# Designing a minibinder against RatA

The target is ribosome association toxin RatA from Alphaproteobacteria.

Target sequence: MPKSHQKKNLAYNAVDLFDIVIDIEKYSDFIPWCSKSKIISKKRNKIIADLVISYKFINETFRSYVDYDKKKLSIYINYTEGPLKSLITSWKFNKITNKKTEVIFDIEIKFKFWVFNNLLKKFFSQIEKKMINAFEKRAKEILSKNS

Starting binder sequence: NSFFSSLSSRRRRRILPALLKSARSAFAMLPAFFADDDDEEEEEEMAEEIKKALIKEMRKMKKKIGDEEEREIFEEAIRELRAFFRRLMRAERQ

Co-folded model of the target and the binder:
């Protein structure tokens, strides 16, 4: 089963980074491959959201089931519908200082057909890097507005 | 052992559409592999790499299939995937 785990230190506050990642409604504003993001349900620490992932004429809707913990600064996302057998991502934000955070991102993806799992195994580190970079760029845009 | 040995004959006939749908979803994830918004050249290079890797893996699977009907399903899937990719590569970004 393809899994990937990545840690990166970002020069931002842990709660602020958590808030950017949990603000799923804004994903289509800054994630180029996300053409639409819509909250379906939001109750307590659970969010159901639809993300449309687009590339040229391809549009695929992924329904995400989010379970987060504001005290632990952790986010767990399960994508149970669509062509994938499973897609699970998780985020953890560990405070280093008030302006520095260790970001831990995990992704586990399984296609119904194992041939695609082998394919994705070769690219998982790139996927994680691109995901983290998109959110780091967003953090720079909205948290560094001191000018 | 056949990749499809646990499947009913009816389910074997449904494999091609399911494979193509999975391929569409895999290629929809291509933008997630790219760092820069306007780097079409890098995007096209990665798409080509993913296509080549997918076709290579499917051919490896086909070589391991003993049953001729199952091999024919994989050959058709490979042809459909190549046609799909040609359409995708010719399409313009939106």
């Amino acid at each position: 089963m393809p899994k990937s785990h990545q840690k990166k230190n970002l020069a931002y506050n842990a709660v602020d980074l958590f808030d950017i990642v949990i603000d799923i409604e804004k994903y289509s504003d800054f994630i180029p491959w996300c053409s639409k993001s819509k909250i379906i349900s939001k109750k307590r620490n659970k969010i159901i959201a639809d993300l449309v992932i687009s590339y040229k004429f391809i549009n695929e809707t992924f329904r995400s089931y989010v379970d987060y913990d504001k005290k632990k600064l952790s986010i767990y996302i399960n994508y149970t519908e669509g062509p994938l057998k499973s897609l699970i991502t998780s985020w953890k934000f560990n405070k280093i200082t008030n302006k520095k955070t260790e970001v831990i991102f995990d992704i586990e993806i399984k296609f119904k057909f194992w041939v695609f799992n082998n394919l994705l195994k070769k690219f998982f580190s790139q996927i994680e890097k691109k995901m983290i970079n998109a959110f780091e760029k967003r953090a720079k845009e909205i948290l560094s507005k001191n000018s | 052992n056949s990749f499809f040995s646990s499947l009913s004959s009816r389910r074997r006939r449904r494999i091609l559409p399911a494979l193509l749908k999975s391929a569409r979803s895999a290629f929809a994830m291509l933008p997630a592999f790219f760092a820069d918004d306007d780097d079409e050249e890098e995007e096209e290079e990665m798409a080509e790499e993913i296509k080549k890797a997918l076709i290579k893996e499917m051919r490896k699977m086909k070589k391991k299939i003993g049953d001729e009907e199952e091999r024919e399903i994989f050959e058709e899937a490979i042809r459909e995937l190549r046609a799909f990719f040609r359409r995708l590569m010719r399409a313009e970004r939106q």

All structures and binding effects described here are computed predictions, not measurements.

## Binder helix 2 and the target's aromatic surface

Problem 1. Binder Leu19 rests against target Phe113 and Phe116. Where is the Leu19Trp variant predicted to land relative to the starting design, our first reference?

Solution. On par, so the reference stays. Trp19 keeps only target Phe113, and the binder shifts, bringing its Phe27 onto target Phe116. The larger ring seems to redistribute the packing without improving it.

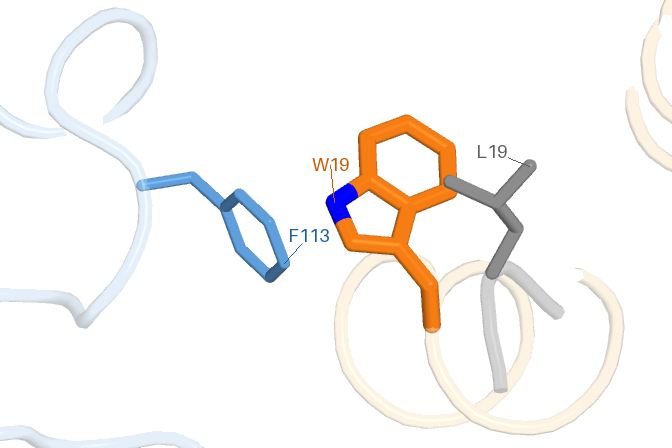
Leu19Trp beside target Phe113, with the old binder laid onto the new pose, the old side chain gray, the new one orange and the target blue. Each close-up shows one of several predicted models, with close polar atoms joined by dashes; the text counts only contacts that most of the models share.

Problem 2. Binder Ala26 touches target Phe111, while binder Phe34 grazes target Lys130. Could Ala26Ile with Phe34Leu weaken the interaction?

Solution. Unlikely; the pair is predicted to strengthen it greatly, and this variant becomes the reference. Ile26 spans target Phe111 and Phe116, and binder Leu34 and Pro31 form backbone hydrogen bonds to target Lys130. Isoleucine plausibly fills space between the rings that alanine leaves empty, though neither mutation is tested alone.

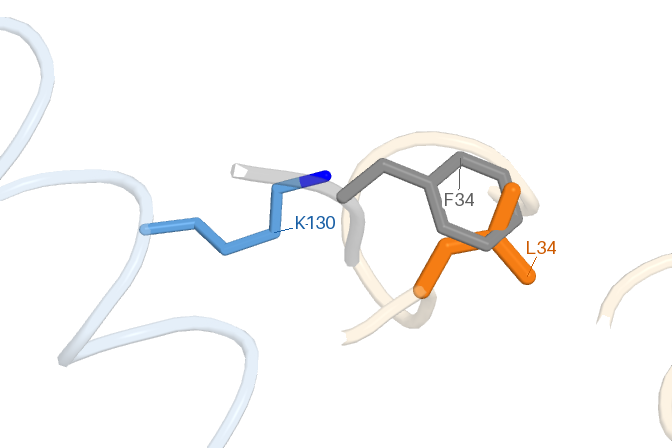
Phe34Leu beside target Lys130.

Problem 3. Binder Ala28 lies against target Ile53 and Glu60, and Leu34 has its backbone bond to target Lys130. Are Ala28Asn and Leu34Pro together bad news for binding?

Solution. Yes, predicted binding is far worse, and both are discarded. Asn28 hydrogen-bonds to the backbone of target Ile53 and touches target Ile58 and Glu60, while Pro34 meets target Pro32. The binder shifts, and both backbone bonds to target Lys130 disappear. Proline, rigid and lacking an amide hydrogen, may distort the end of helix 2, although the polar asparagine could also contribute.

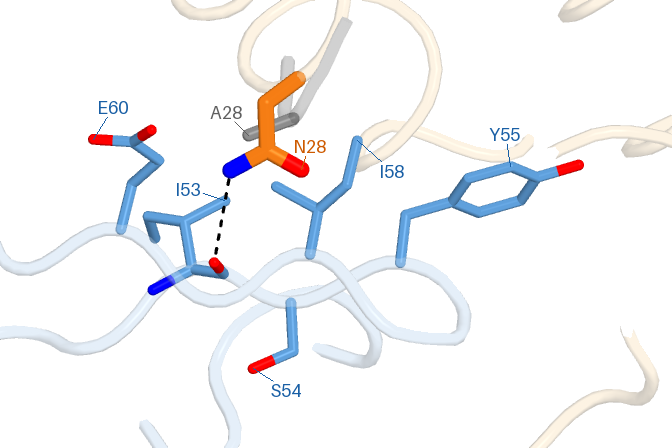
Ala28Asn among target Ile53, Ser54, Tyr55, Ile58 and Glu60.

## Helices 2 and 4 and the target's Tyr55 to Ile58 stretch

Problem 4. Binder Ala18 touches target Phe113, Met61 has no stable partner, and Leu88 in helix 4 lies along target Tyr55, Lys56, Phe57 and Ile58. How should a variant with Ala18Gly, Met61Arg and Leu88Val be ranked?

Solution. Below the reference in predicted binding, so it is dropped. Gly18 and Arg61 only brush target Phe113 and Val115, respectively. Val88 stops packing against target Lys56 but retains the backbone bond to it. Smaller side chains and glycine's tendency to loosen helices are both possible causes.

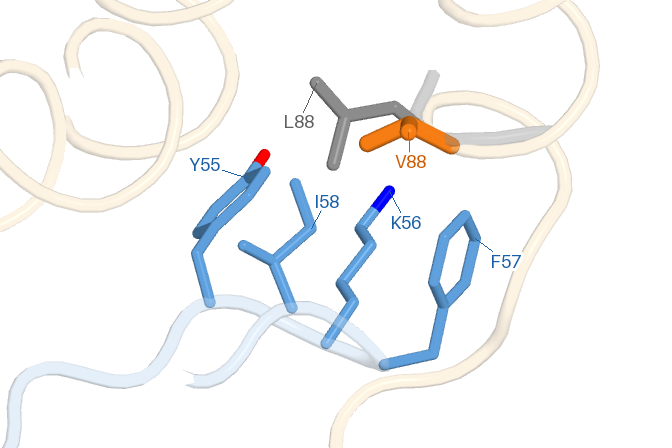
Leu88Val beside target Tyr55, Lys56, Phe57 and Ile58.

Problem 5. Binder Ala23 scarcely reaches target Phe116, and Ala35, in the loop after helix 2, skims target Gln126. Up, down or flat: predicted binding after Ala23Val and Ala35Asn?

Solution. Down, and neither is kept. Val23 now presses on target Phe116, while Asn35 remains peripheral. In helix 3, binder Glu49 and Glu57 lose their packing on target Lys122 and Val115, so a local gain may come at a cost elsewhere.

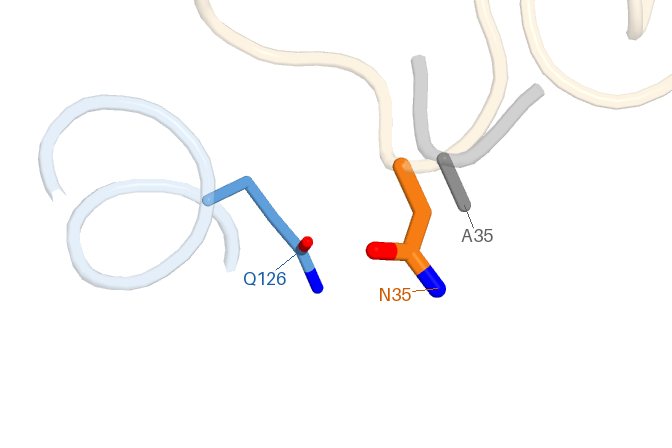
Ala35Asn near target Gln126.

Problem 6. Binder Leu88 covers target Tyr55 through Ile58 and has a backbone hydrogen bond to target Lys56. Is Leu88Val alone worth synthesizing if the goal is tighter binding?

Solution. No, it is predicted to bind worse, and leucine stays. Val88 touches the same stretch without the hydrogen bond, and the salt bridge from binder Lys21 to target Glu60 is lost. The shorter side chain may seat this reference less well. This mutation could also account for the decline in trial 4, though that does not clear its companions.

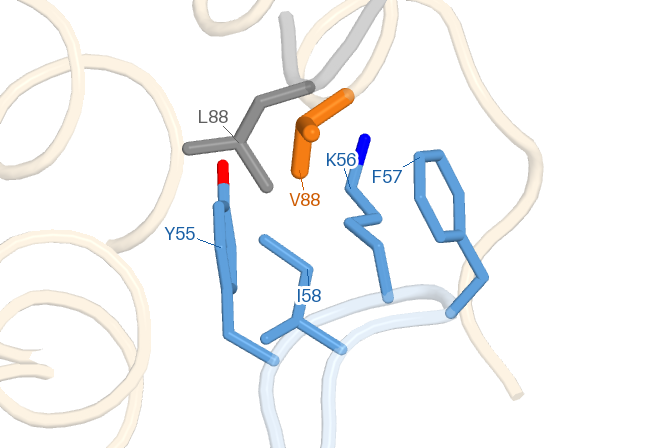
Leu88Val against target Tyr55 through Ile58.

## Helix 2 from target Pro83 to Trp33

Problem 7. Binder Ser22 touches target Phe116. Binder Pro31 meets target Trp33 and Tyr55 and bonds to target Lys130, while binder Phe33 contacts target Leu120, Phe123 and Ile127. Where does a variant with Ser22Asp, Pro31Ala and Phe33Ile land relative to the reference?

Solution. Above it in predicted binding, and all three mutations carry forward. In a shifted pose, Asp22 lies against target Pro83 and Phe113, Ala31 retains target Tyr55, and Ile33 contacts target Trp33, Ile127 and Lys130. Binder Ile26 also gains target Pro83. Removing a proline and a bulky ring may let helix 2 settle more comfortably, but the credit belongs to the set.

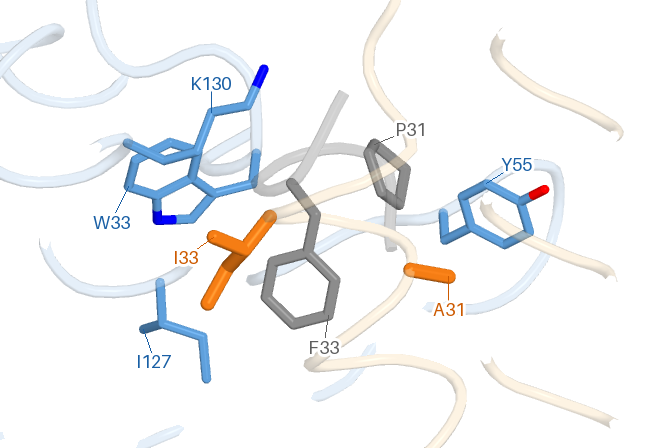
Phe33Ile and Pro31Ala near target Trp33, Tyr55, Ile127 and Lys130, with the old binder laid onto the new pose.

Problem 8. Binder Ile26 nestles among target Pro83, Phe111 and Phe116, while Ala32 lightly brushes target Trp33 and Ile53 through Tyr55. Could Ile26Met with Ala32Met weaken the interaction?

Solution. Yes, the prediction is weaker binding, so the reference stands. Met26 exchanges target Pro83 for Leu119, and Met32 reaches target Ile31 and Ile53. Binder Ala31 and Ile33 lose target Tyr55 and Lys130, respectively. The long, flexible methionines may gain their contacts by displacing neighbours.

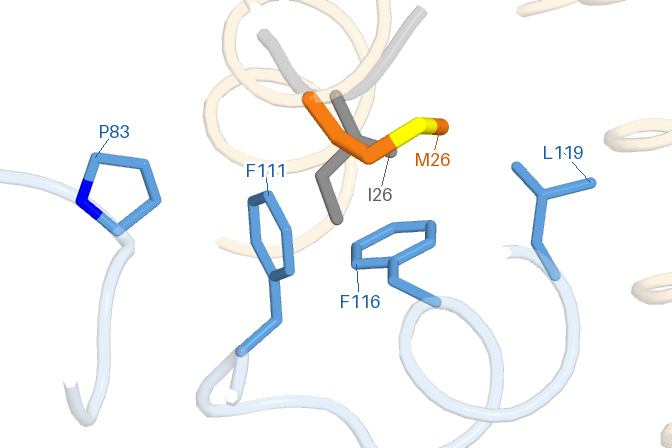
Ile26Met among target Pro83, Phe111, Phe116 and Leu119.

## The target's Leu119 helix and Lys56 loop

Problem 9. Binder Leu54, in helix 3, contacts target Phe116 and Leu119. Is Leu54Ile bad news for binding?

Solution. No, it is predicted to be good news, and Ile54 joins the reference. It keeps only target Leu119, but binder Glu57, Phe84 and Leu88 gain packing on target Val115, Phe57 and Tyr55, respectively. Leucine and isoleucine are equal in size, so branching nearer the backbone may help the surrounding helices fit. The contacts of position 54 alone do not explain the gain.

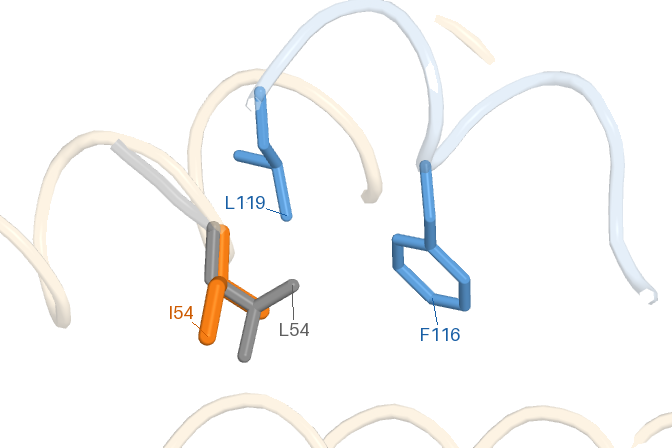
Leu54Ile beside target Phe116 and Leu119.

Problem 10. Binder Leu88 sits along target Tyr55 through Ile58. How should Leu88Phe be ranked against the reference?

Solution. Below it in predicted binding, so leucine remains. Phe88 touches the same residues, but binder Phe84 loses target Phe57, and binder Met89 loses its backbone bond to target Lys56. The ring is probably too bulky to leave its neighbours in place.

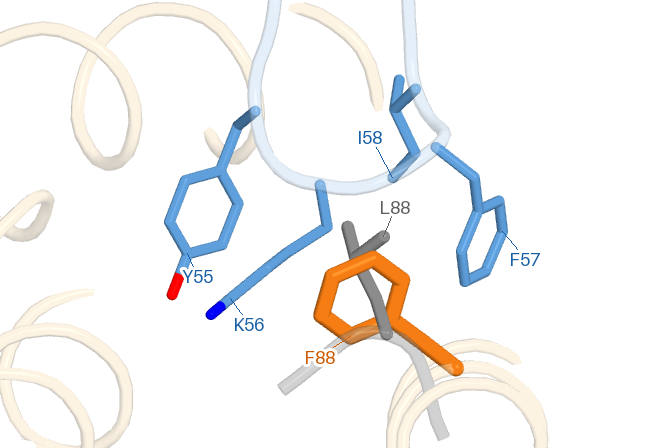
Leu88Phe against target Tyr55 through Ile58.

Problem 11. Binder Asp22 touches target Pro83 and Phe113, and Ala23 touches target Phe116. Binder Glu49 rests on target Lys122 and Phe123, forming a salt bridge with the lysine. Up, down or flat: predicted binding after Asp22Thr, Ala23Gln and Glu49His?

Solution. Down, and none is retained. Thr22 hydrogen-bonds to the backbone of target Pro83 and touches target Phe113 and Phe116. However, Gln23 hardly reaches target Phe116, and His49 keeps only target Phe123. The lost salt bridge and reduced packing by binder Ile26 and Met29 may outweigh the new bond.

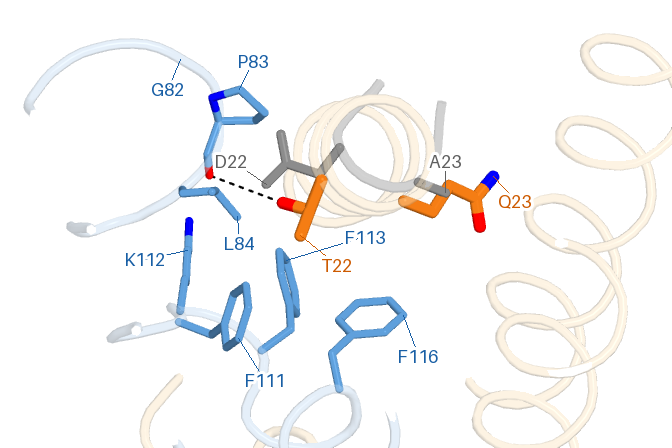
Asp22Thr and Ala23Gln near target Pro83, Phe111, Phe113 and Phe116.

Problem 12. Binder Asn1 touches target Trp114, Ile54 touches target Leu119, and Met89 makes a backbone bond to target Lys56. Is a variant with Asn1Ile, Ile54Val and Met89Arg worth synthesizing for tighter binding?

Solution. No, it is expected to bind worse and is set aside. Val54 still reaches target Leu119, but Ile1 and Arg89 find no lasting partner. The backbone bonds from binder positions 89 and 91 to target Lys56 vanish. Arginine's positive charge may be unwelcome near that lysine, or valine may underfill its site; this trial cannot separate the causes.

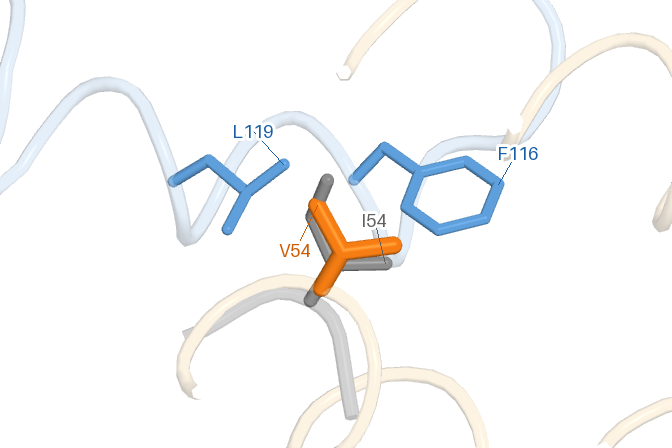
Ile54Val beside target Phe116 and Leu119.

## Helix 4 and the rim of the interface

Problem 13. In the current reference, binder Leu88 packs along target Tyr55 through Ile58 without a hydrogen bond of its own. Where does Leu88Val land relative to this design?

Solution. On par in predicted binding, so it is not adopted. Val88 retains those partners, binder Phe84 loses target Phe57, and binder Glu43 gains a hydrogen bond to target Tyr55. Unlike in trial 6, position 88 has no backbone bond to lose, which may explain why the same mutation is now tolerated.

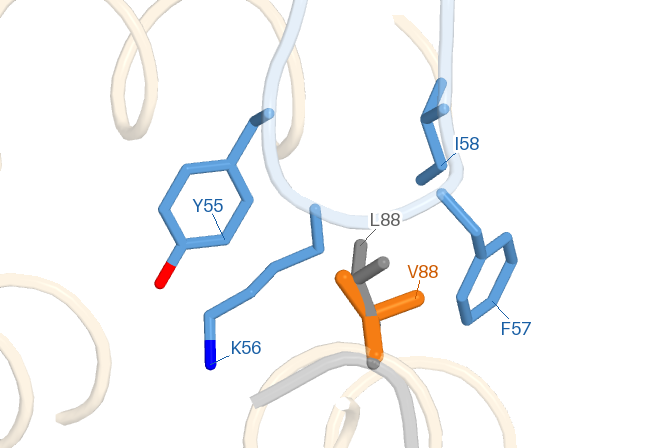
Leu88Val alongside target Tyr55 through Ile58.

Problem 14. Binder Phe3, in helix 1, makes no consistent target contact, while Leu88 covers target Tyr55 through Ile58. Could Phe3Leu with Leu88Val weaken the interaction?

Solution. Unlikely; predicted binding stays similar, and the reference is unchanged. Leu3 is also unengaged, and Val88 behaves as it does in trial 13. Position 3 appears to contribute little in this pose.

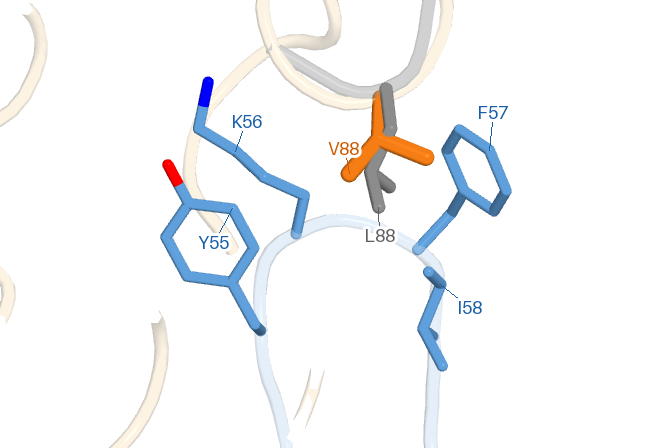
Leu88Val with target Tyr55, Lys56, Phe57 and Ile58.

Problem 15. Binder Phe3 and Glu72, the latter in helix 4, lack regular target partners, and Glu92 in the tail just grazes target Lys56. Are Phe3Leu, Glu72Lys and Glu92Gly bad news for binding?

Solution. No, they are predicted to be neither good nor bad, and none carries forward. The contacts are essentially unchanged. Even a charge reversal passes unnoticed in this set, probably because these positions hardly engage the target.

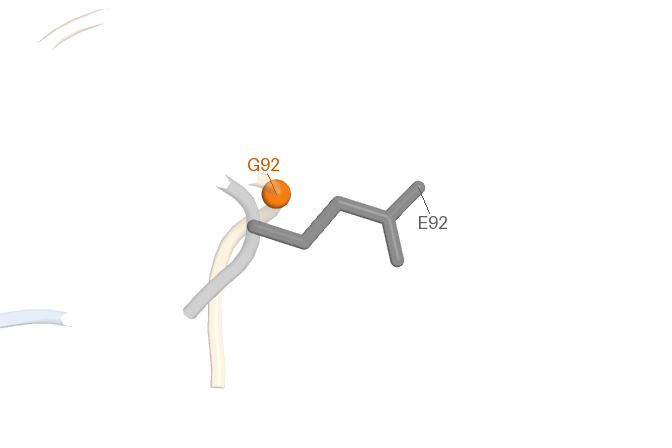
Glu92Gly, with no target residue close enough to be drawn.

Problem 16. Binder Leu19 touches target Phe113 and Phe116, Leu88 covers target Tyr55 through Ile58, and Glu92 skims target Lys56. How should a variant with Leu19Ile, Leu88Val and Glu92Gly be ranked?

Solution. Level with the reference in predicted binding, so nothing is carried forward. Each new residue keeps its predecessor's partners, and binder Glu43 gains a hydrogen bond to target Tyr55 and a salt bridge to target Lys56. The conservative swaps seem to preserve the packing, while the added polar contacts bring no evident net benefit.

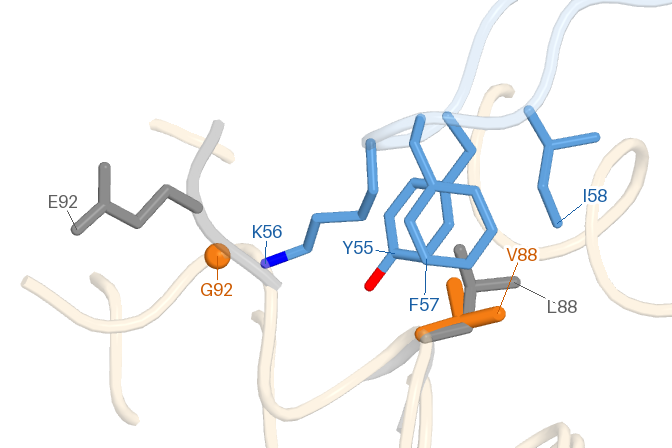
Leu88Val and Glu92Gly near target Tyr55 through Ile58.

## The whole interface

The best design comes from trial 9 and is predicted to bind far better than the start. It carries Ser22Asp, Ala26Ile, Pro31Ala, Phe33Ile, Phe34Leu and Leu54Ile.

Final binder sequence: NSFFSSLSSRRRRRILPALLKDARSIFAMLAAILADDDDEEEEEEMAEEIKKAIIKEMRKMKKKIGDEEEREIFEEAIRELRAFFRRLMRAERQ

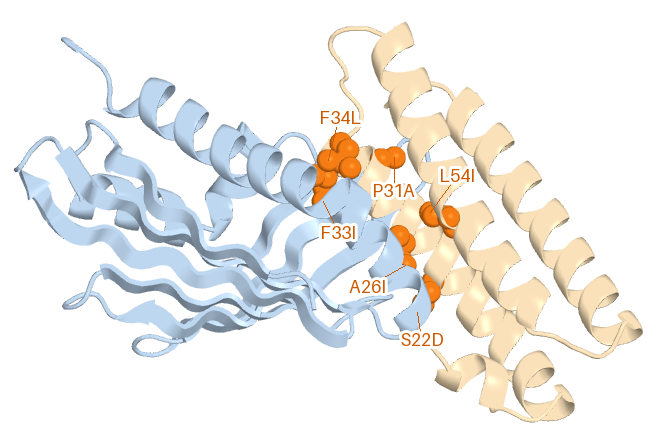
The final complex, with the target pale blue, the binder pale orange and the side chains that differ from the start as orange spheres.

The predictions favor branched, medium-sized hydrophobic side chains against RatA's largely aromatic surface. In helix 2, binder Ile26 covers target Pro83, Phe111 and Phe116, Ile33 meets target Trp33 and Ile127, and Leu34 meets target Phe123 and Ile127. Binder Asp22 and the small alanines at 23, 28, 31 and 32 accompany them, although all these preferences come from combined mutations.

In helix 3, the predictions favor isoleucine at binder position 54 against target Leu119, the only gain traced to a single mutation. Binder Glu49 also seems worth keeping opposite target Lys122. In helix 4, they favor leucine at 88 along target Tyr55 through Ile58, with the backbone at binder positions 89 and 91 bonding to target Lys56. Valine at 88 is tolerated only in the later reference.

The predictions disfavor phenylalanine at binder position 88, as well as the combinations that bring proline to 34, methionine to 26 and 32, larger residues to 23, or arginine to 89. The mutations tried at binder positions 3, 19, 72 and 92 offer no predicted gain. Throughout, a new contact has to be weighed against what the neighbouring residues give up.